# Interface changes in an antibody Fv designed against Clostridial Veg protein

Target, Veg protein from Clostridia: MEKMNVLDSIKRNIEDHLGEKVVLKANSGRKRVVVNNGIIEKTYPSIFVVRLESDTQRKVSYSYSDVLTKTVQLVFAV

Starting Fv: VH: QVQLQESGPGLVKPSQTLSLTCSFSGFSLSELFAAVGWIRQPSGKGLEWLAHIQRLGDTDYNPSLKSRLTISKDTSKNQVSLKITSVTAADTAVYFCARGYFGVTLLYSWGQGTLVTVSS VL: DIQMTQSTSSLSASVGDRVTITCRASQSIYGALNWYQQKPGKAVKLLIYWASNLRSGVPSRFSGSGSGTDYTLTISSLQQEDFATYFCQQHLELPATFGQGTKLEIK

In the starting model, the heavy chain (HC) meets helical target residues S9, I10, N13 and V67, and forms a salt bridge with loop residue K70. The light chain (LC) covers a strand surface bearing V23, K25, V33 and V35. The chains converge on V75 and the terminal V78.

Binder residues carry an HC or LC prefix, and unprefixed residues belong to the target. Numbering is sequential along each chain. Each mutant is built on and compared with the baseline, the best design up to that point. All structures and outcomes come from computation, and none from an assay.

## 1. HC F102Y + HC L106G + LC Y49L + LC R55T

These four changes likely make the Fv a looser binder than the baseline. Originally, HC F102 rests on K70, while HC L106, LC Y49 and LC R55 together cover V23, V75 and V78. The mutant cannot be placed reliably. Smaller side chains may leave the valines exposed, but no single change can be blamed.

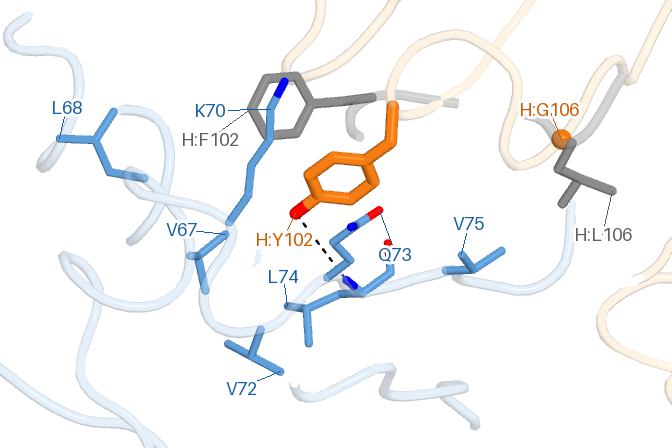
HC F102Y + HC L106G near K70, Q73 and V75, with old side chains gray, new ones orange and target residues blue. Throughout, dashed lines are the polar contacts of just the one model drawn; the text follows the consensus of the predictions, so the two can differ.

## 2. HC L106S

The HC L106S mutant is predicted to bind less strongly than the baseline. The CDR-H3 leucine lies against V75 and V78, and the serine version has no dependable pose. A small polar group is presumably a poor partner for these valines.

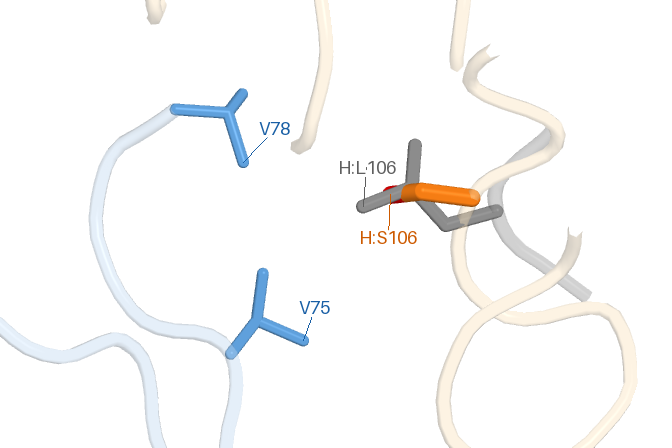
HC L106S beside V75 and V78.

## 3. HC G103E

For HC G103E, computed binding is weaker than that of the baseline. This CDR-H3 glycine has no persistent target contact and the mutant's placement is uncertain, so contacts do not explain the result. The loop may need glycine's flexibility or small size.

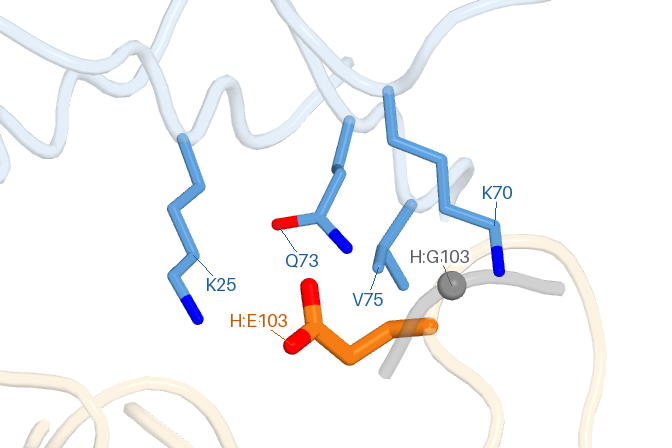
HC G103E laid onto the earlier design's pose, with K25, K70, Q73 and V75.

## 4. LC R55I

LC R55I is expected to loosen binding relative to the baseline. The CDR-L2 arginine leans on V78, whereas the mutant settles into no clear binding mode. Isoleucine is hydrophobic, but its short, branched shape may not reproduce arginine's reach.

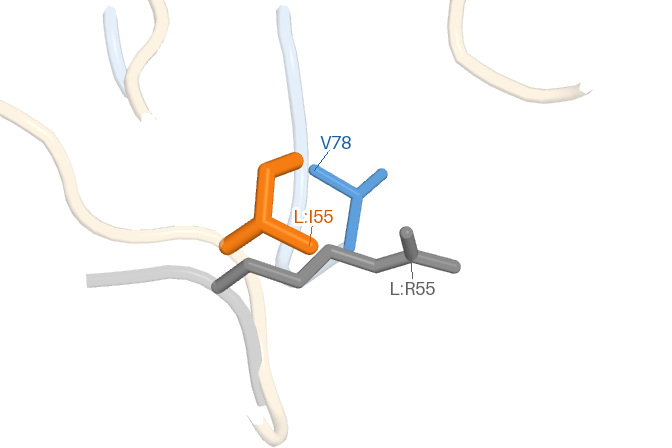
LC R55I beside V78.

## 5. HC F33H + HC F102T + LC Y30V + LC N53T

This quadruple mutant is modelled to bind less strongly than the baseline. HC F33 and HC F102 contact V67 and K70, respectively, while LC Y30 and LC N53 only graze the strands. No trustworthy pose emerges afterward. Losing both phenyl rings is a plausible cause, though the changes are not separated.

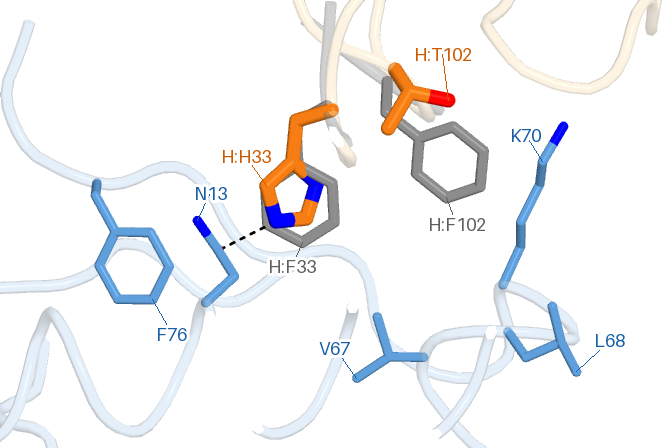
HC F33H + HC F102T near N13, V67, L68 and K70.

## 6. HC Y101L

With HC Y101L, predicted binding is on par with that of the baseline. Tyrosine and leucine both sit against V75, suggesting that this CDR-H3 contact needs neither a ring nor a hydroxyl. The starting design remains the baseline.

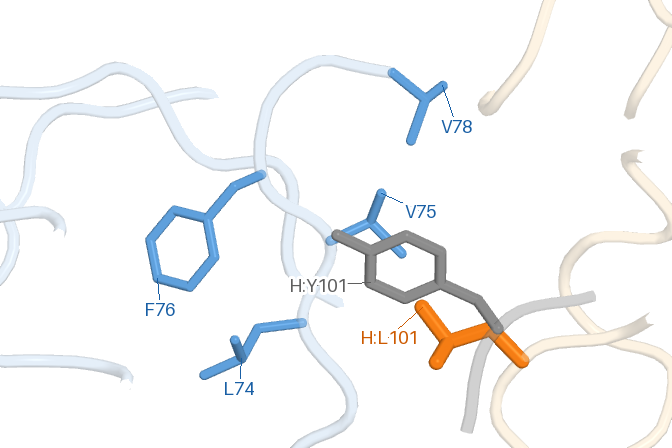
HC Y101L near L74, V75, F76 and V78.

## 7. HC R55W

HC R55W likely makes the Fv a tighter binder than the baseline. The CDR-H2 arginine has no lasting partner on the target, but tryptophan reaches V6. Its broad ring probably buries nonpolar helix surface that the charged side chain leaves unused. The change is carried forward.

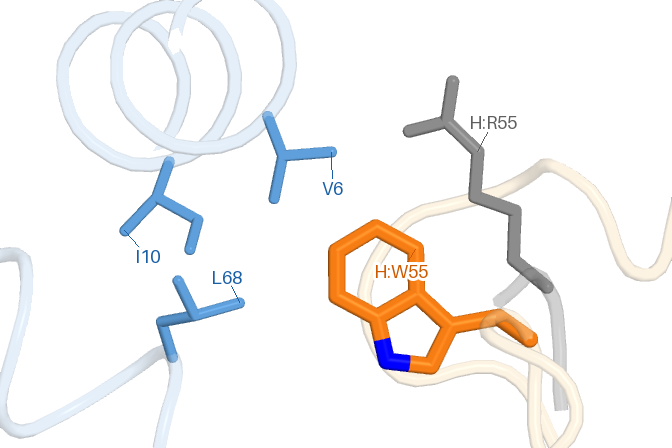
HC R55W near V6, I10 and L68.

## 8. HC D58G

The HC D58G mutant is computed to bind less strongly than the new baseline. Glycine removes the salt bridge from CDR-H2 to K70 and offers no replacement. The hydrogen bond from LC H91 to K25 also disappears. The result suggests that negative charge near K70 is useful.

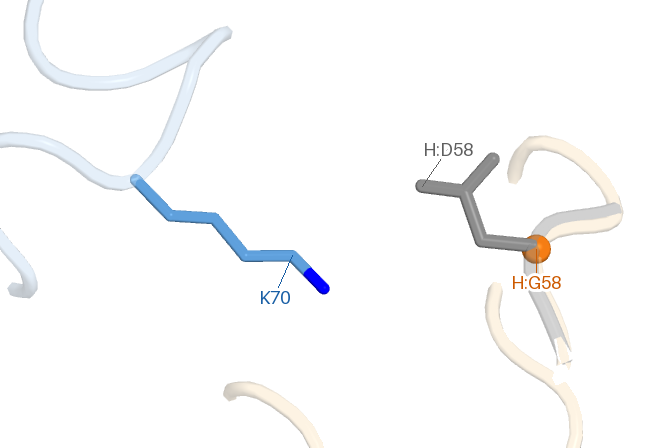
HC D58G beside K70.

## 9. HC F102Y

For HC F102Y, modelled binding is about level with the baseline. The CDR-H3 ring stays against Q73 and L74 and gains a hydrogen bond to the L74 backbone, but leaves K70. Also lost are the HC D58 salt bridge, LC W50 contact with L24 and the LC H91 bond to K25. Gains and losses appear to cancel, and phenylalanine is retained.

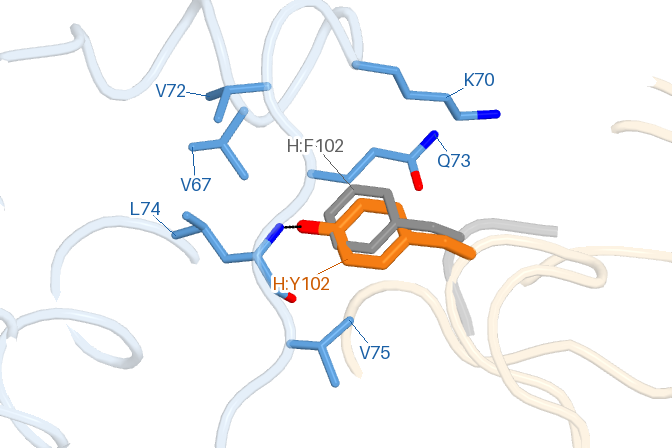
HC F102Y near K70, Q73 and L74.

## 10. HC Y101L + LC R55L + LC L92I + LC E93Y

Together, these changes are predicted to give a looser binder than the baseline. Beforehand, HC Y101 contacts V75, LC L92 contacts V33, LC R55 brushes V78 and LC E93 has no regular partner. The mutant's pose is unresolved. Because HC Y101L alone is neutral in mutant 6, suspicion falls on the light-chain changes, which again put an aliphatic residue at LC 55.

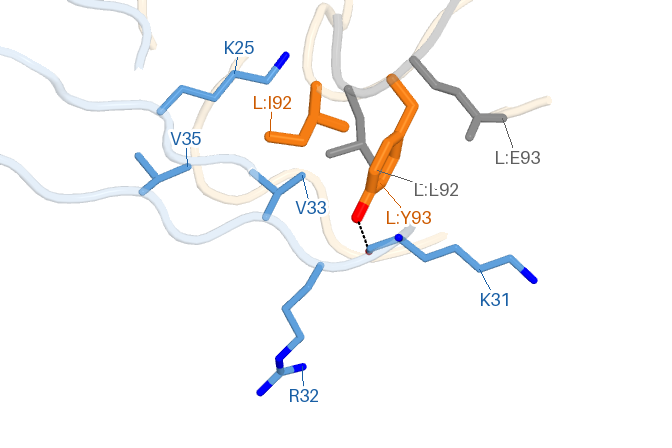
LC L92I + LC E93Y near K25, K31 and V33.

## 11. HC T105D

The HC T105D mutant is expected to bind less strongly than the baseline. Aspartate keeps the hydrogen bond to Q73 and adds a salt bridge with K25, while LC Y49 gains contact with V23. However, HC Y101 leaves V75 and HC F102 leaves K70. The new charge pair may not repay the disturbed CDR-H3 packing and the cost of stripping water from a carboxylate.

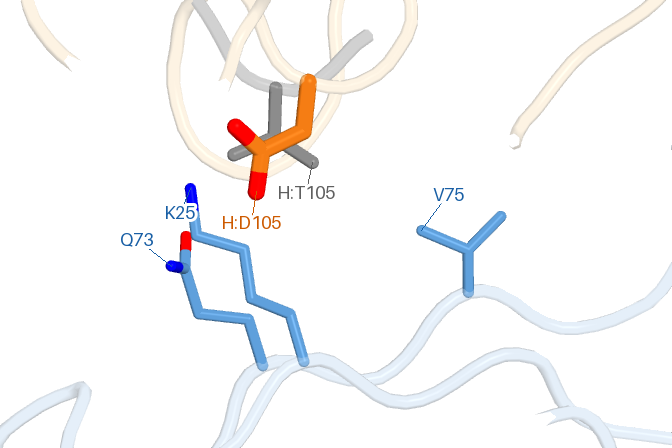
HC T105D near K25, Q73 and V75.

## 12. LC N53V

With LC N53V, predicted binding falls below that of the baseline. The CDR-L2 asparagine skims V23 and N37, and valine presses more fully on V23. Elsewhere, the HC D58 salt bridge is lost, as are contacts of HC L106 with V75 and LC W50 with L24. The local gain seems to cost the wider fit, and a polar residue may better suit the neighborhood of N37.

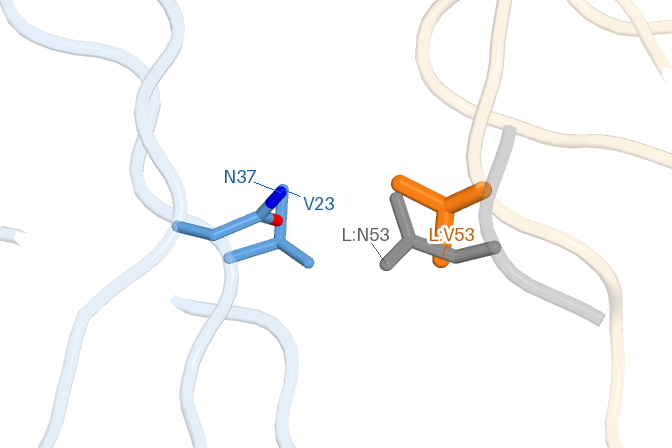
LC N53V beside V23 and N37.

## 13. HC L32V

HC L32V likely tightens binding relative to the baseline. Both CDR-H1 residues lie against S9, I10 and N13, but with valine, HC W55 also reaches I10 and HC L56 reaches V6. Hydrogen bonding to K25 passes from LC H91 to the LC L92 backbone, while HC F102 loses K70 and LC W50 loses L24. The shorter side chain may let CDR-H2 settle closer to the helix. The change joins the baseline.

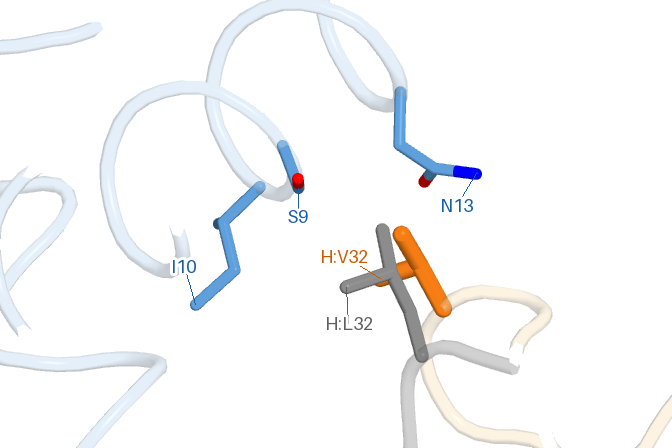
HC L32V beside S9, I10 and N13.

## 14. LC L92Y

The LC L92Y mutant is modelled to bind less strongly than the baseline. This CDR-L3 position keeps its backbone hydrogen bond to K25 and its contact with V33, and the ring adds packing against K25. These contacts leave the decline unexplained.

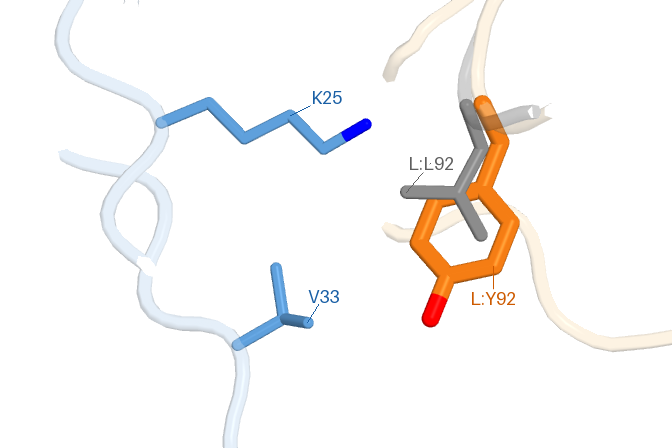
LC L92Y beside K25 and V33.

## 15. HC Q54D

For HC Q54D, computed binding is stronger than that of the baseline. Either residue makes only marginal contact from CDR-H2 to K70. HC F33 gains N13, and HC Y101 gains L74 and a hydrogen bond to the F76 backbone. Meanwhile, HC D58 loses its salt bridge and HC F102 leaves Q73 and L74. Extra negative charge near K70 may help, although these mixed shifts identify no single cause. The change is kept.

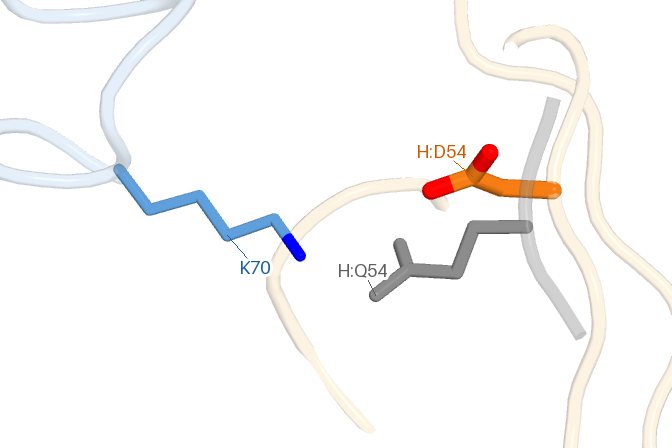
HC Q54D beside K70.

## 16. HC Y101G + HC V104T + LC W50Y + LC L92D

This combination is predicted to make a tighter binder than the baseline. LC D92 preserves the backbone hydrogen bond to K25 and adds a salt bridge with it. LC Y50 keeps V23 and V35 while trading K25 for V75.

In CDR-H3, HC G101 gives up the tyrosine's contacts with L74, V75 and F76, and HC T104 only brushes V75, where valine meets both Q73 and V75. HC F102 loses V67, but HC D58 regains its bridge to K70. Pairing both lysines plausibly outweighs the lost packing, though no change is isolated. All four are carried forward.

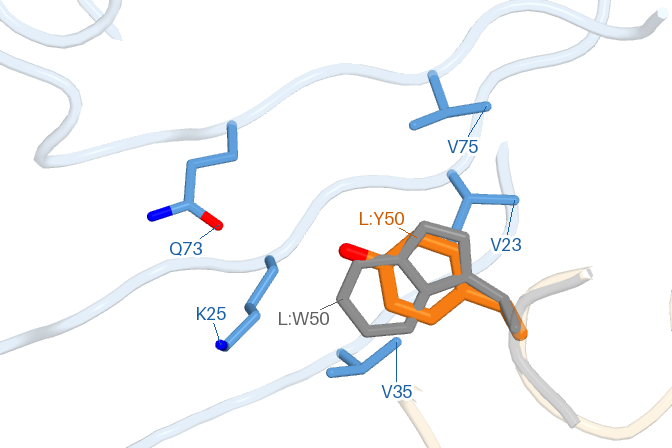
LC W50Y near V23, K25, V35 and V75.

## 17. LC H91N

The LC H91N mutant is expected to bind about as strongly as the baseline. Both histidine and asparagine scarcely reach K25, and LC Y49 gains contact with V23. The CDR-L3 side chain appears peripheral in this setting, and histidine stays.

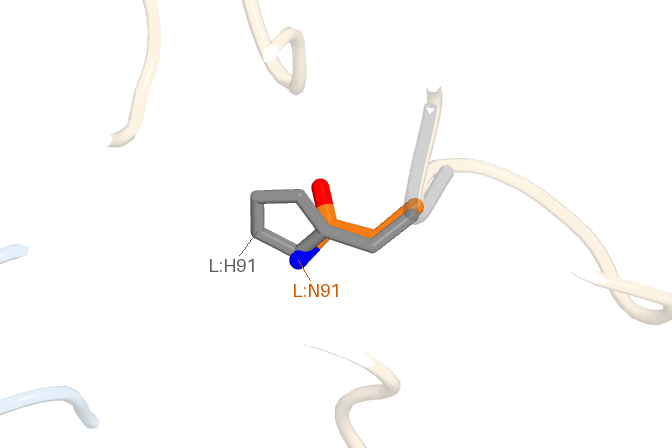
LC H91N, with no target residue close enough to be drawn.

## Final design and target preferences

The best design overall is mutant 16: VH: QVQLQESGPGLVKPSQTLSLTCSFSGFSLSEVFAAVGWIRQPSGKGLEWLAHIDWLGDTDYNPSLKSRLTISKDTSKNQVSLKITSVTAADTAVYFCARGGFGTTLLYSWGQGTLVTVSS VL: DIQMTQSTSSLSASVGDRVTITCRASQSIYGALNWYQQKPGKAVKLLIYYASNLRSGVPSRFSGSGSGTDYTLTISSLQQEDFATYFCQQHDELPATFGQGTKLEIK

It carries HC L32V + HC Q54D + HC R55W + HC Y101G + HC V104T + LC W50Y + LC L92D. Its predicted binding is far stronger than that of the start, and its interface is modelled with confidence.

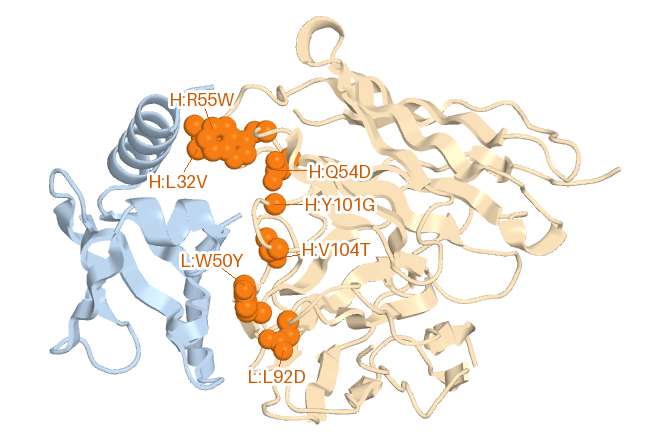
The final complex, with the target pale blue, the binder pale orange and side chains that differ from the start as orange spheres.

The predictions favor hydrophobic cover on two target surfaces. On the helix spanning V6 to N13, this comes from a compact HC V32 together with HC F33, HC W55 and HC L56. Across V23, V35, V75 and V78, it comes from HC L106 and the rings of HC Y108, LC Y49 and LC Y50, with the long LC R55 side chain against V78.

They also favor acids facing the lysines: HC D54 and HC D58 at K70, where HC F102 also rests, and LC D92 at K25. Hydrogen bonds complete the interface, from LC N53 to N37 and from the backbones of HC G103 and LC S56 to Q73 and V78, respectively.

The models disfavor serine at HC 106, glutamate at HC 103, glycine at HC 58 and isoleucine at LC 55. They also disfavor HC T105D, LC N53V and LC L92Y, although each adds a local interaction, so a new contact is best judged alongside the fit of the whole interface.